Substitutions in a nanobody against a GyrI-like domain-containing protein

The target is a GyrI-like domain-containing protein from Desulfovibrionaceae.

Target sequence: MNVDIKMTGTHSIAYVRHTGPYMDCKTAWDELCAWAMPKGLLTPETLFFGIGHDDPEQTPEQDLRYDACITLRETPETEGNVQLGTIPAGQCAVALHVGPYETLGDSWREILKTWLPHSGHQYDCARASFEQYMNDPETTPPQELRTMLFVPIK

Starting nanobody, numbered sequentially along the chain: ELQLVESGGGLVQAGGSLTVSCAASGRPLSKYFNGWSRQAPGKERELVAGIFTTGFTGYADSVKGRFTISRDNAKNTLYLQMNSLKPEDTAMYYCAASRGWWEALINPNKFDYWGQGTQVTVSG

The two are predicted to dock like this:
């Protein structure tokens, strides 16, 4: 696994929270994007993030919290389950996962349980880890999906 | 292969109503993100309404509250009900479908399937 150290910027986001198995997040994404469309918020510059708030090894699957997120250029009015938030700026360990989303857990375990302990860095508990989806899951073969993993570090 | 044929366009007075339809064949529309785009003379094509595979709908601000997208899965047909029509709504209306919303919403010209269009003309 190639891990880079990067300083990330602050992202203003809109998000919809999904509770349950992380792989069942489609409804949250569709609600978020149905809201975003009439506001002109989806552009080629939009970034797509996922935030898993709970460790699947320690939290029952039905209680896992996942945020489907898009970046914002402005602060819009919200409705329904859409909420506003921020991904804070800071130093992150960053790695690319190439492959099906079902295998993301392998890369997360590697960066958190193998790389980070030997890196000389500590996890920054003030910030959440997040992932960025780099290509469209509905038109990209699963083995070609690209997902960037972001681990806040200090 | 999914094929899309629009119908129901025509001339209508400002303030009036019109429904355009899109008959699909070859594949079920319900497995796709579906949308209505329009193109006025001298303007770029714009997505005005979308319906997601989960049933969520979204509308461009210019038509929200006046237009309603719906899908009849038994007839494999997409509809756009247009109320309170304005001269600015005059355009060629295109039915479109894509396997997912991501590229379709980021760039409306990136839909996988398009119909030939139906003309809607709103006179003052």
């Amino acid at each position: 696994m190639n891990v880079d150290i990067k300083m990330t910027g602050t992202h203003s986001i809109a998000y919809v929270r999904h509770t349950g198995p992380y792989m069942d997040c489609k409804t949250a994404w569709d609600e978020l994007c149905a809201w975003a469309m009439p506001k002109g918020l989806l552009t080629p510059e939009t970034l797509f993030f996922g935030i898993g708030h709970d460790d699947p090894e320690q939290t029952p699957e039905q209680d896992l919290r996942y945020d489907a997120c898009i970046t914002l250029r402005e602060t819009p009015e919200t409705e329904g389950n859409v909420q506003l938030g921020t991904i804070p700026a800071g130093q992150c360990a960053v790695a690319l996962h190439v492959g099906p989303y079902e295998t993301l857990g392998d890369s997360w375990r590697e960066i958190l349980k193998t790389w980070l302990p030997h890196s000389g860095h500590q996890y920054d508990c003030a910030r959440a880890s997040f992932e960025q989806y780099m290509n469209d899951p509905e038109t990209t073969p699963p083995q070609e999906l690209r997902t960037m993993l972001f681990v806040p570090i200090k | 292969e999914l094929q899309l044929v629009e119908s129901g366009g025509g001339l209508v007075q400002a303030g009036g109503s019109l429904t355009v339809s899109c008959a699909a064949s070859g594949r079920p529309l319900s497995k796709y993100f579906n949308g209505w785009s329009r193109q006025a003379p001298g303007k770029e094509r714009e997505l005005v309404a979308g319906i997601f595979t989960t049933g969520f709908t979204g509308y461009a601000d210019s038509v929200k509250g006046r237009f309603t997208i719906s899908r009849d899965n038994a007839k494999n047909t997409l509809y756009l009900q247009m109320n309170s029509l304005k001269p600015e709504d005059t355009a060629m209306y295109y039915c479109a479908a894509s396997r997912g919303w991501w590229e379709a919403l980021i760039n409306p010209n990136k839909f996988d399937y398009w119909g030939q269009g139906t003309q809607v003309t709103v006179s003052g």

All structures and changes in binding described here are computed predictions, unconfirmed by measurement.

1. Predicted binding after Trp101Ile/Trp102Leu/Glu103Tyr, all in CDR3, is weaker than for the starting design. Binder Trp101 lies against target Trp29, Cys33 and Phe48 and hydrogen-bonds to Asp30; isoleucine trades these for contacts with target Asp136 and Glu138. Binder Trp102 covers target Phe48, Tyr133 and the loop from Asn135 to Pro137, a surface that leucine only partly retains, although it reaches Trp29. Tyrosine at 103 removes a negative charge near target Asp136 but makes little contact. Lost aromatic packing is a plausible cause, and the starting design remains the incumbent, the best design so far.

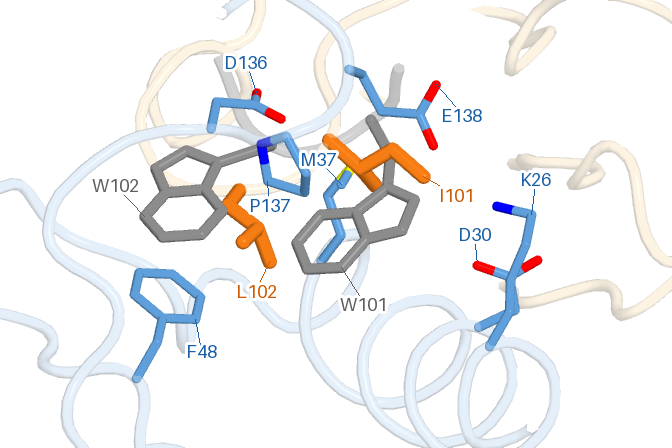
Trp101Ile and Trp102Leu, with old side chains in gray, new ones in orange, and target residues including Asp30, Phe48, Asp136 and Glu138 in blue. Throughout, dashed lines are the polar contacts of just the one model drawn; some don't hold up in repeat predictions, and the text doesn't count them.

2. For the Thr54Lys variant, predicted affinity falls relative to the incumbent. This CDR2 threonine sits against target Lys26 and Asp30 and hydrogen-bonds to the aspartate. Lysine could in principle pair with that acid, but it only grazes target Thr27 and Asp30, and the hydrogen bond from binder Thr53 to target Lys26 also disappears. A short, well-placed polar side chain seems to suit this helix better than a long, charged one.

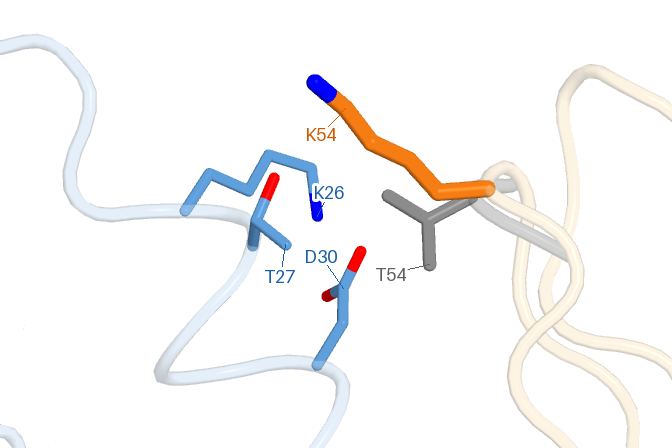
Thr54Lys beside target Lys26, Thr27 and Asp30.

3. With the incumbent as the baseline, Trp101Ile/Glu103Tyr/Leu105Val lowers predicted affinity. Valine keeps the contacts of binder Leu105 with target Met37 and Leu42, and tyrosine again hardly engages. Isoleucine loses the tryptophan's packing and its hydrogen bond to target Asp30, merely brushing Glu138. Since binder Trp102 is intact this time, suspicion falls on position 101, although that substitution is not tested alone.

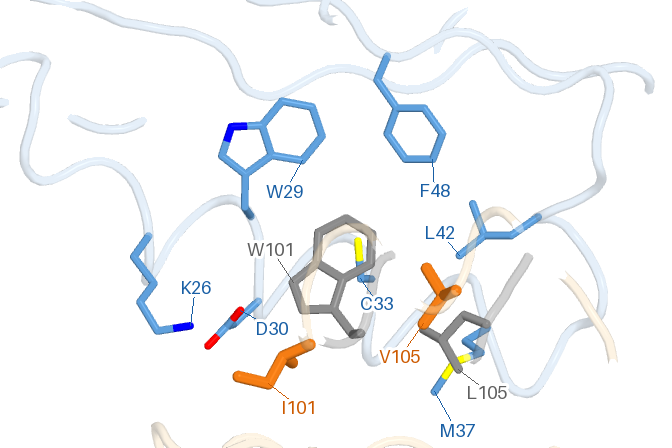
Trp101Ile and Leu105Val with target Trp29, Asp30, Cys33, Met37, Leu42 and Phe48.

4. Binding after Gly58Ser/Trp101Arg is predicted to be weaker. In CDR2, serine rests against target Ala34 and hydrogen-bonds to its backbone, where glycine made only marginal contact. Arginine forms salt bridges with target Asp30 and Glu138, but approaches the positive Lys26 and abandons Trp29, Cys33 and Phe48. Binder Ile106 also loses target Phe48. In this setting, the new polar contacts apparently do not repay the lost hydrophobic ones.

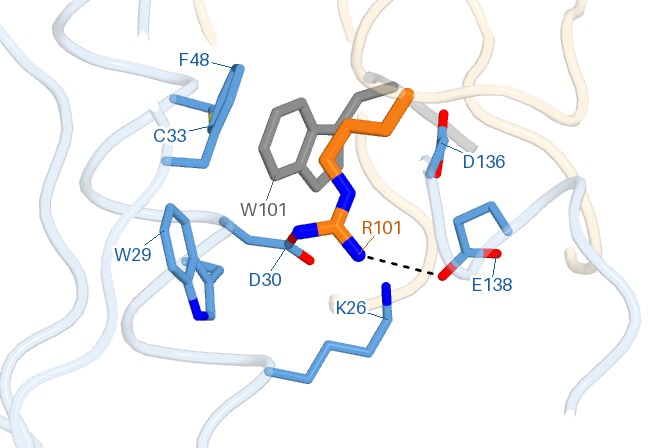
Trp101Arg among target Lys26, Trp29, Asp30, Cys33, Phe48 and Glu138.

5. For the Phe56Ile/Arg99Leu variant, computed affinity stays about level with the incumbent. Isoleucine in CDR2 meets the same target residues as phenylalanine: Thr27, Asp30 and Glu31. Leucine in CDR3 settles against target Thr139, which arginine scarcely reached. The ring at 56 looks dispensable, though opposing effects could be cancelling. Neither substitution is carried forward from this variant.

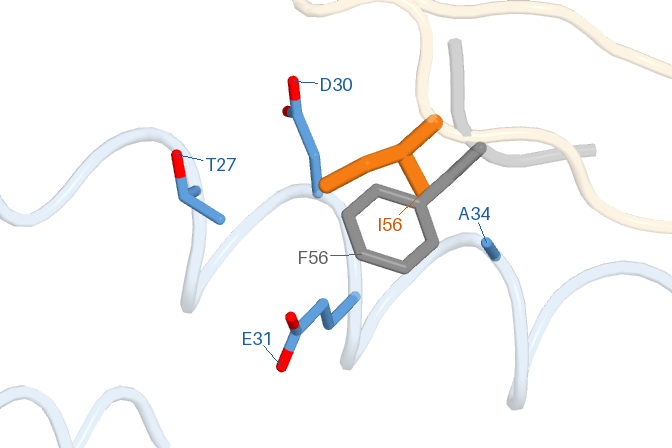
Phe56Ile against target Thr27, Asp30, Glu31 and Ala34.

6. Compared with the incumbent, Ser98Ala/Trp102Arg greatly raises predicted affinity. Arginine keeps the tryptophan's contacts with target Phe48 and Asp136 and adds hydrogen bonds to the backbone of Tyr133 and Asn135. Its long stem can pack while its guanidinium tip donates to carbonyls, and its charge should suit this acidic loop. Binder Trp101 gains a backbone hydrogen bond to target Glu138, and binder Glu103 no longer crowds the like charge of target Asp136. Position 98, also in CDR3, has no stable target contact before or after, so arginine is the likelier contributor, but alanine could affect loop shape. Both substitutions enter the incumbent.

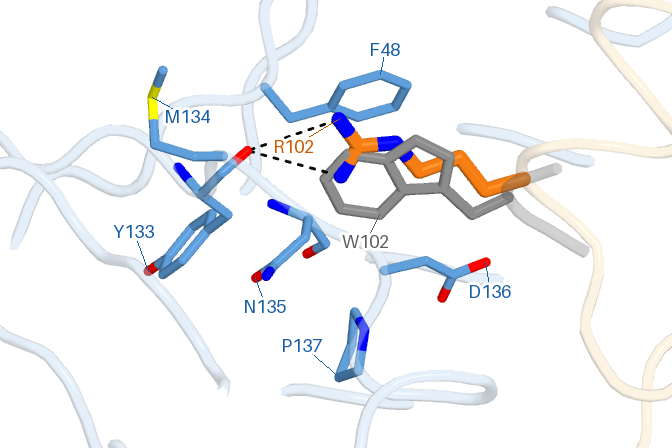
Trp102Arg with target Phe48 and the stretch from Tyr133 to Pro137.

7. Modelled binding after Phe56Gly/Ala104Val/Asn109Asp is much weaker. Glycine removes the side chain that covered target Thr27, Asp30 and Glu31, and it may also loosen CDR2. The CDR3 positions 104 and 109 have no lasting contact with the target in either form. The simplest inference is that position 56 needs some bulk, although indirect effects from the other two cannot be excluded.

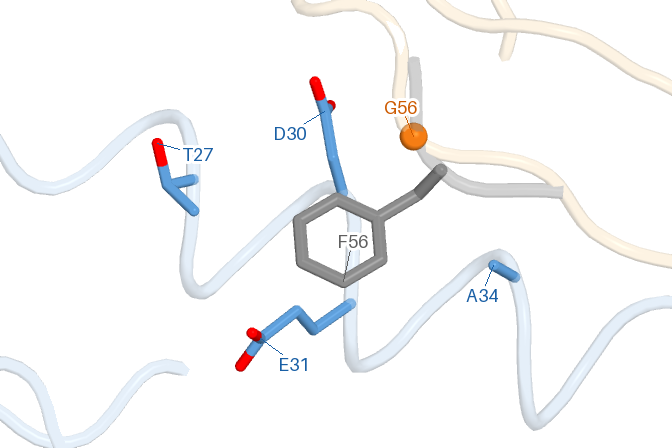
Phe56Gly beside target Thr27, Asp30, Glu31 and Ala34.

8. For the Phe33Ile/Thr54Ser/Ile106Met variant, predicted affinity falls below the incumbent's. Isoleucine in CDR1 only skims target Met37. Serine preserves hydrogen bonding to target Asp30 but loses the packing against Lys26, while methionine in CDR3 exchanges target Leu42 for Phe48. Binder Trp101 also loses its hydrogen bonds to target Asp30 and Glu138. These losses may outweigh gains elsewhere, such as binder Phe52 reaching target Met37, but no single substitution can be blamed.

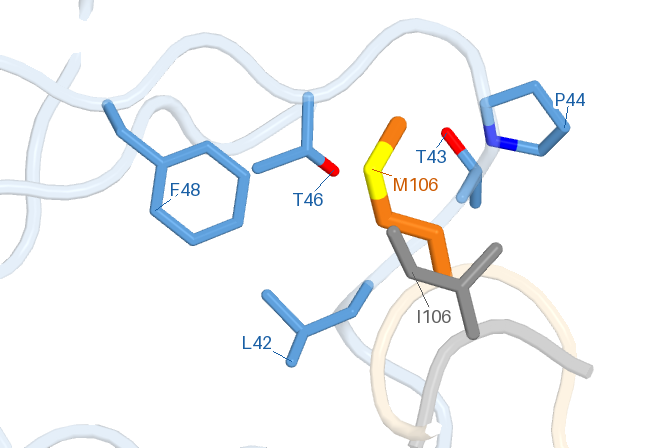
Ile106Met with target Leu42, Thr43, Pro44 and Phe48.

9. With the incumbent as the baseline, Gly58Ser/Trp101Arg/Ala104Val raises predicted affinity. Serine hydrogen-bonds to the backbone of target Ala34 and lies against Ala34 and Met37. Arginine again bridges target Asp30 and Glu138 despite nearby Lys26, and now also packs against Cys33 and Glu138. Valine makes no stable contact. Binder Thr54 gains a backbone hydrogen bond to target Asp30, while the bonds from binder Thr53 to target Lys26 and from binder Arg102 to target Tyr133 are lost. The same serine and arginine fared worse in variant 4, so context matters: Ser98Ala/Trp102Arg, the new valine, or both may seat CDR3 differently. All three substitutions join the incumbent.

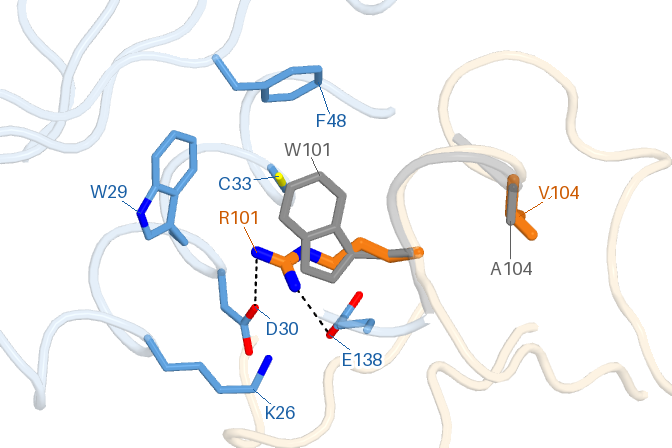
Trp101Arg and Ala104Val with target Lys26, Asp30, Cys33 and Glu138.

10. Binding after Arg101Gln/Arg102Trp/Ile106His is expected to be much weaker. Glutamine hydrogen-bonds to target Lys26 and Asp30 but forfeits the salt bridges and the contact with Cys33. Tryptophan spreads over target Phe48 and Met134 to Asp136. Histidine bonds to the backbone of target Thr43 and reaches Phe48, but leaves Leu42 and Pro44. Removing two positive charges beside an acidic surface and putting a polar ring on a hydrophobic patch could both be costly.

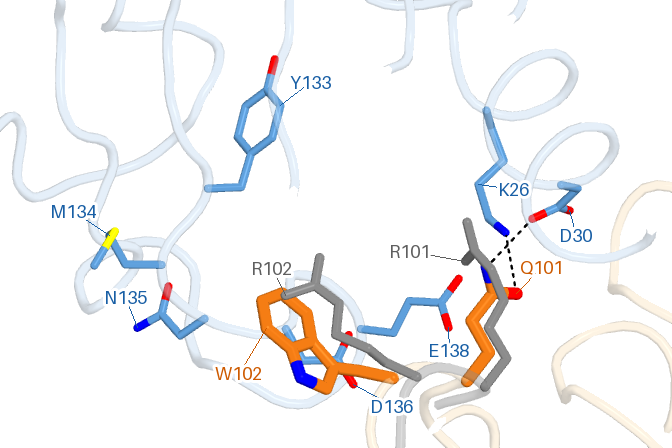
Arg101Gln and Arg102Trp with target Lys26, Asp30, Tyr133 to Asp136, and Glu138.

11. For the Arg101Tyr variant, predicted affinity stays roughly level. Tyrosine hydrogen-bonds to target Asp30, rests on Cys33 and keeps the backbone hydrogen bond to Glu138. It gives up the salt bridges but also avoids repulsion from target Lys26. This single substitution suggests that position 101 can do without charge if it still offers reach, packing and a hydrogen-bond donor. The incumbent keeps arginine.

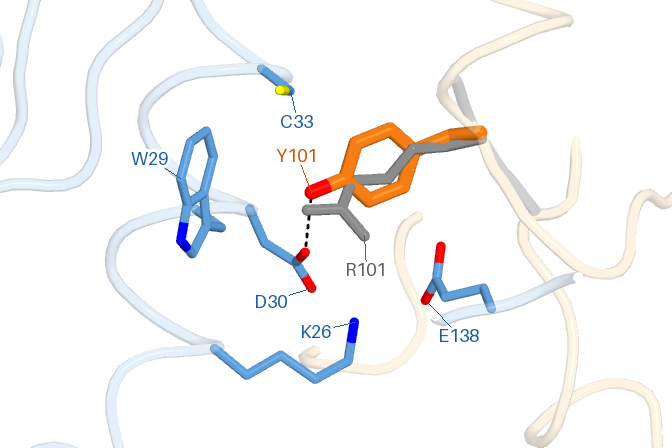
Arg101Tyr among target Lys26, Trp29, Asp30, Cys33 and Glu138.

12. Relative to the incumbent, Phe52Met/Arg101Thr lowers computed affinity. Methionine in CDR2 touches the same target residues as phenylalanine: Asp30, Cys33 and Ala34. Threonine hydrogen-bonds to target Glu138 but reaches neither Asp30 nor Cys33. Like isoleucine earlier, it appears too short to span helix and loop, though replacing a rigid ring with flexible methionine may carry its own cost.

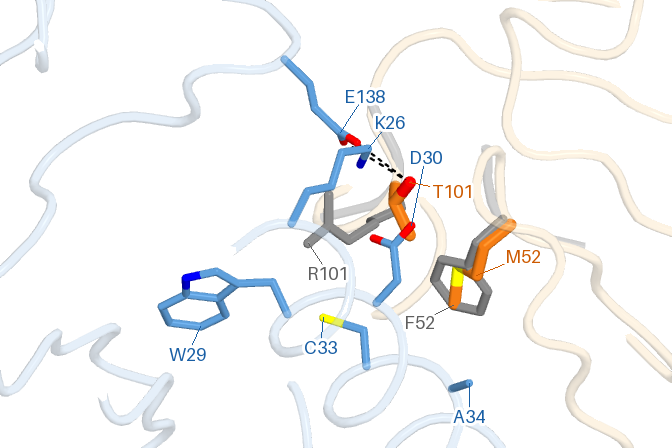
Phe52Met and Arg101Thr with target Asp30, Cys33, Ala34 and Glu138.

13. Predicted binding after Thr54Ile/Arg101Tyr/Arg102Lys is much weaker. Isoleucine lies against target Lys26, Thr27 and Asp30 but loses threonine's hydrogen bonding to the aspartate. Tyrosine still engages target Asp30, Cys33 and Glu138, and lysine meets Phe48 and Asp136 as arginine did. Because tyrosine alone was about neutral, the other substitutions, or the combination, probably account for the drop. Covering a carboxylate without offering it a donor is generally unfavorable; any cost of lysine is not evident from its contacts.

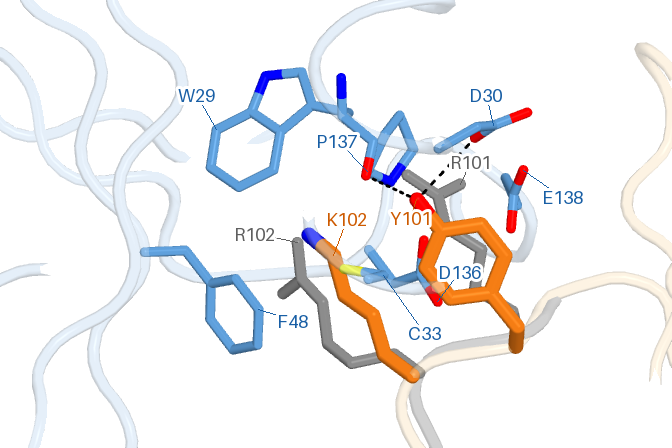
Arg101Tyr and Arg102Lys with target Trp29, Asp30, Cys33, Phe48, Asp136 and Glu138.

14. For the Phe56Ile variant, predicted affinity rises above the incumbent's. Isoleucine stays against target Asp30 and Glu31 but leaves Thr27, and binder Thr54 loses its backbone hydrogen bond to target Asp30. The contacts therefore do not explain the gain. The substitution stands alone here, unlike in variant 5, where it accompanied Arg99Leu on a different background, so it earns the credit and enters the incumbent.

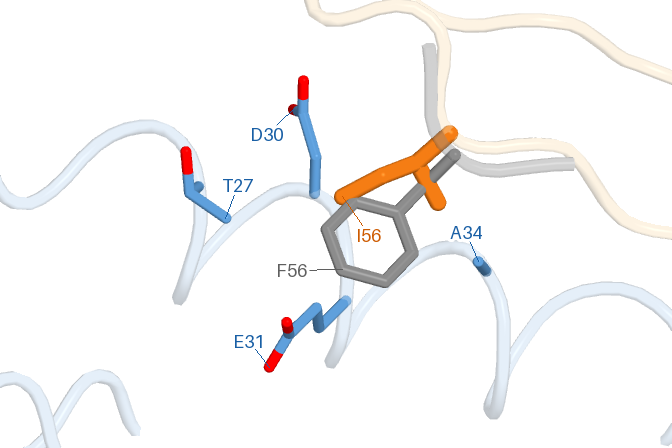
Phe56Ile beside target Thr27, Asp30, Glu31 and Ala34.

15. With the incumbent as the baseline, Arg102Tyr/Ile106Leu lowers modelled affinity. Tyrosine retains target Phe48 but loses Asp136, whereas leucine preserves the contacts with target Leu42, Thr43 and Pro44. Target Met37 gains binder Phe33 as a partner and loses binder Ser58. Removing a positive side chain from the acidic loop is the likelier cause, though the two substitutions are not separated. Neither is kept.

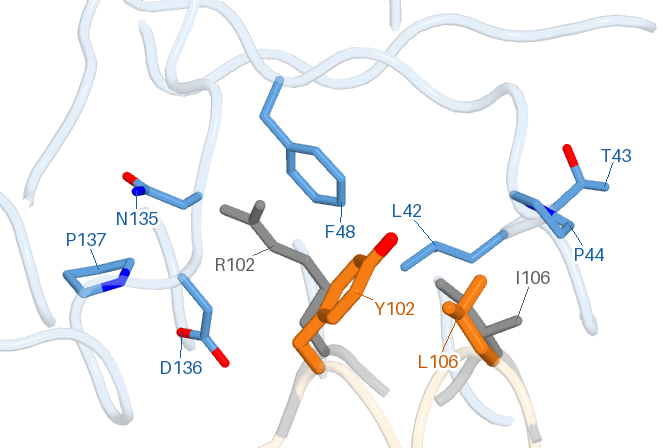
Arg102Tyr and Ile106Leu with target Leu42, Thr43, Pro44, Phe48 and Asp136.

The best design overall is variant 14, which carries Phe56Ile/Gly58Ser/Ser98Ala/Trp101Arg/Trp102Arg/Ala104Val. It is predicted to bind far more strongly than the starting nanobody, and its interface is modelled with confidence.

Final sequence: ELQLVESGGGLVQAGGSLTVSCAASGRPLSKYFNGWSRQAPGKERELVAGIFTTGITSYADSVKGRFTISRDNAKNTLYLQMNSLKPEDTAMYYCAAARGRREVLINPNKFDYWGQGTQVTVSG

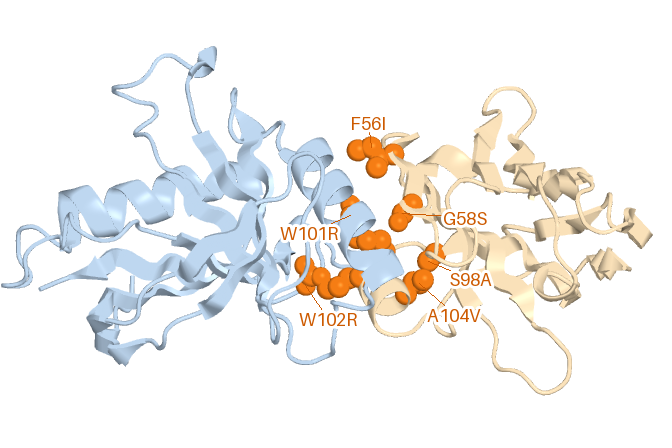
The final complex, with the target in pale blue, the binder in pale orange, and side chains that differ from the start as orange spheres.

Against the target helix from Lys26 to Met37, the predictions favor a CDR2 that combines hydrophobic packing with small hydrogen-bonding side chains. Binder Phe52 and Ile56 supply the packing, Thr54 bonds to target Asp30 while resting against Lys26, and binder Ser58 bonds to the backbone of target Ala34. In the framework, Leu47 meets target Met37 and Lys64 pairs with target Glu79, though neither position is varied.

In CDR3, the predictions favor a long side chain at 101 that reaches target Asp30 and Cys33, with arginine and tyrosine about equal, and arginine at 102 against target Phe48 and Asp136. Aliphatic binder residues Leu105 and Ile106 cover target Met37 and the loop from Leu42 to Pro44. Binder Ala98 and Val104 accompany predicted gains but have no established role of their own.

The predictions disfavor lysine at binder position 54. On the less direct evidence of combined substitutions, they also argue against other replacements of Thr54, glycine at 56, short side chains at 101, and giving up arginine at 102. These preferences depend on context, so a substitution that disappoints in one background can be worth retesting once its neighbors change.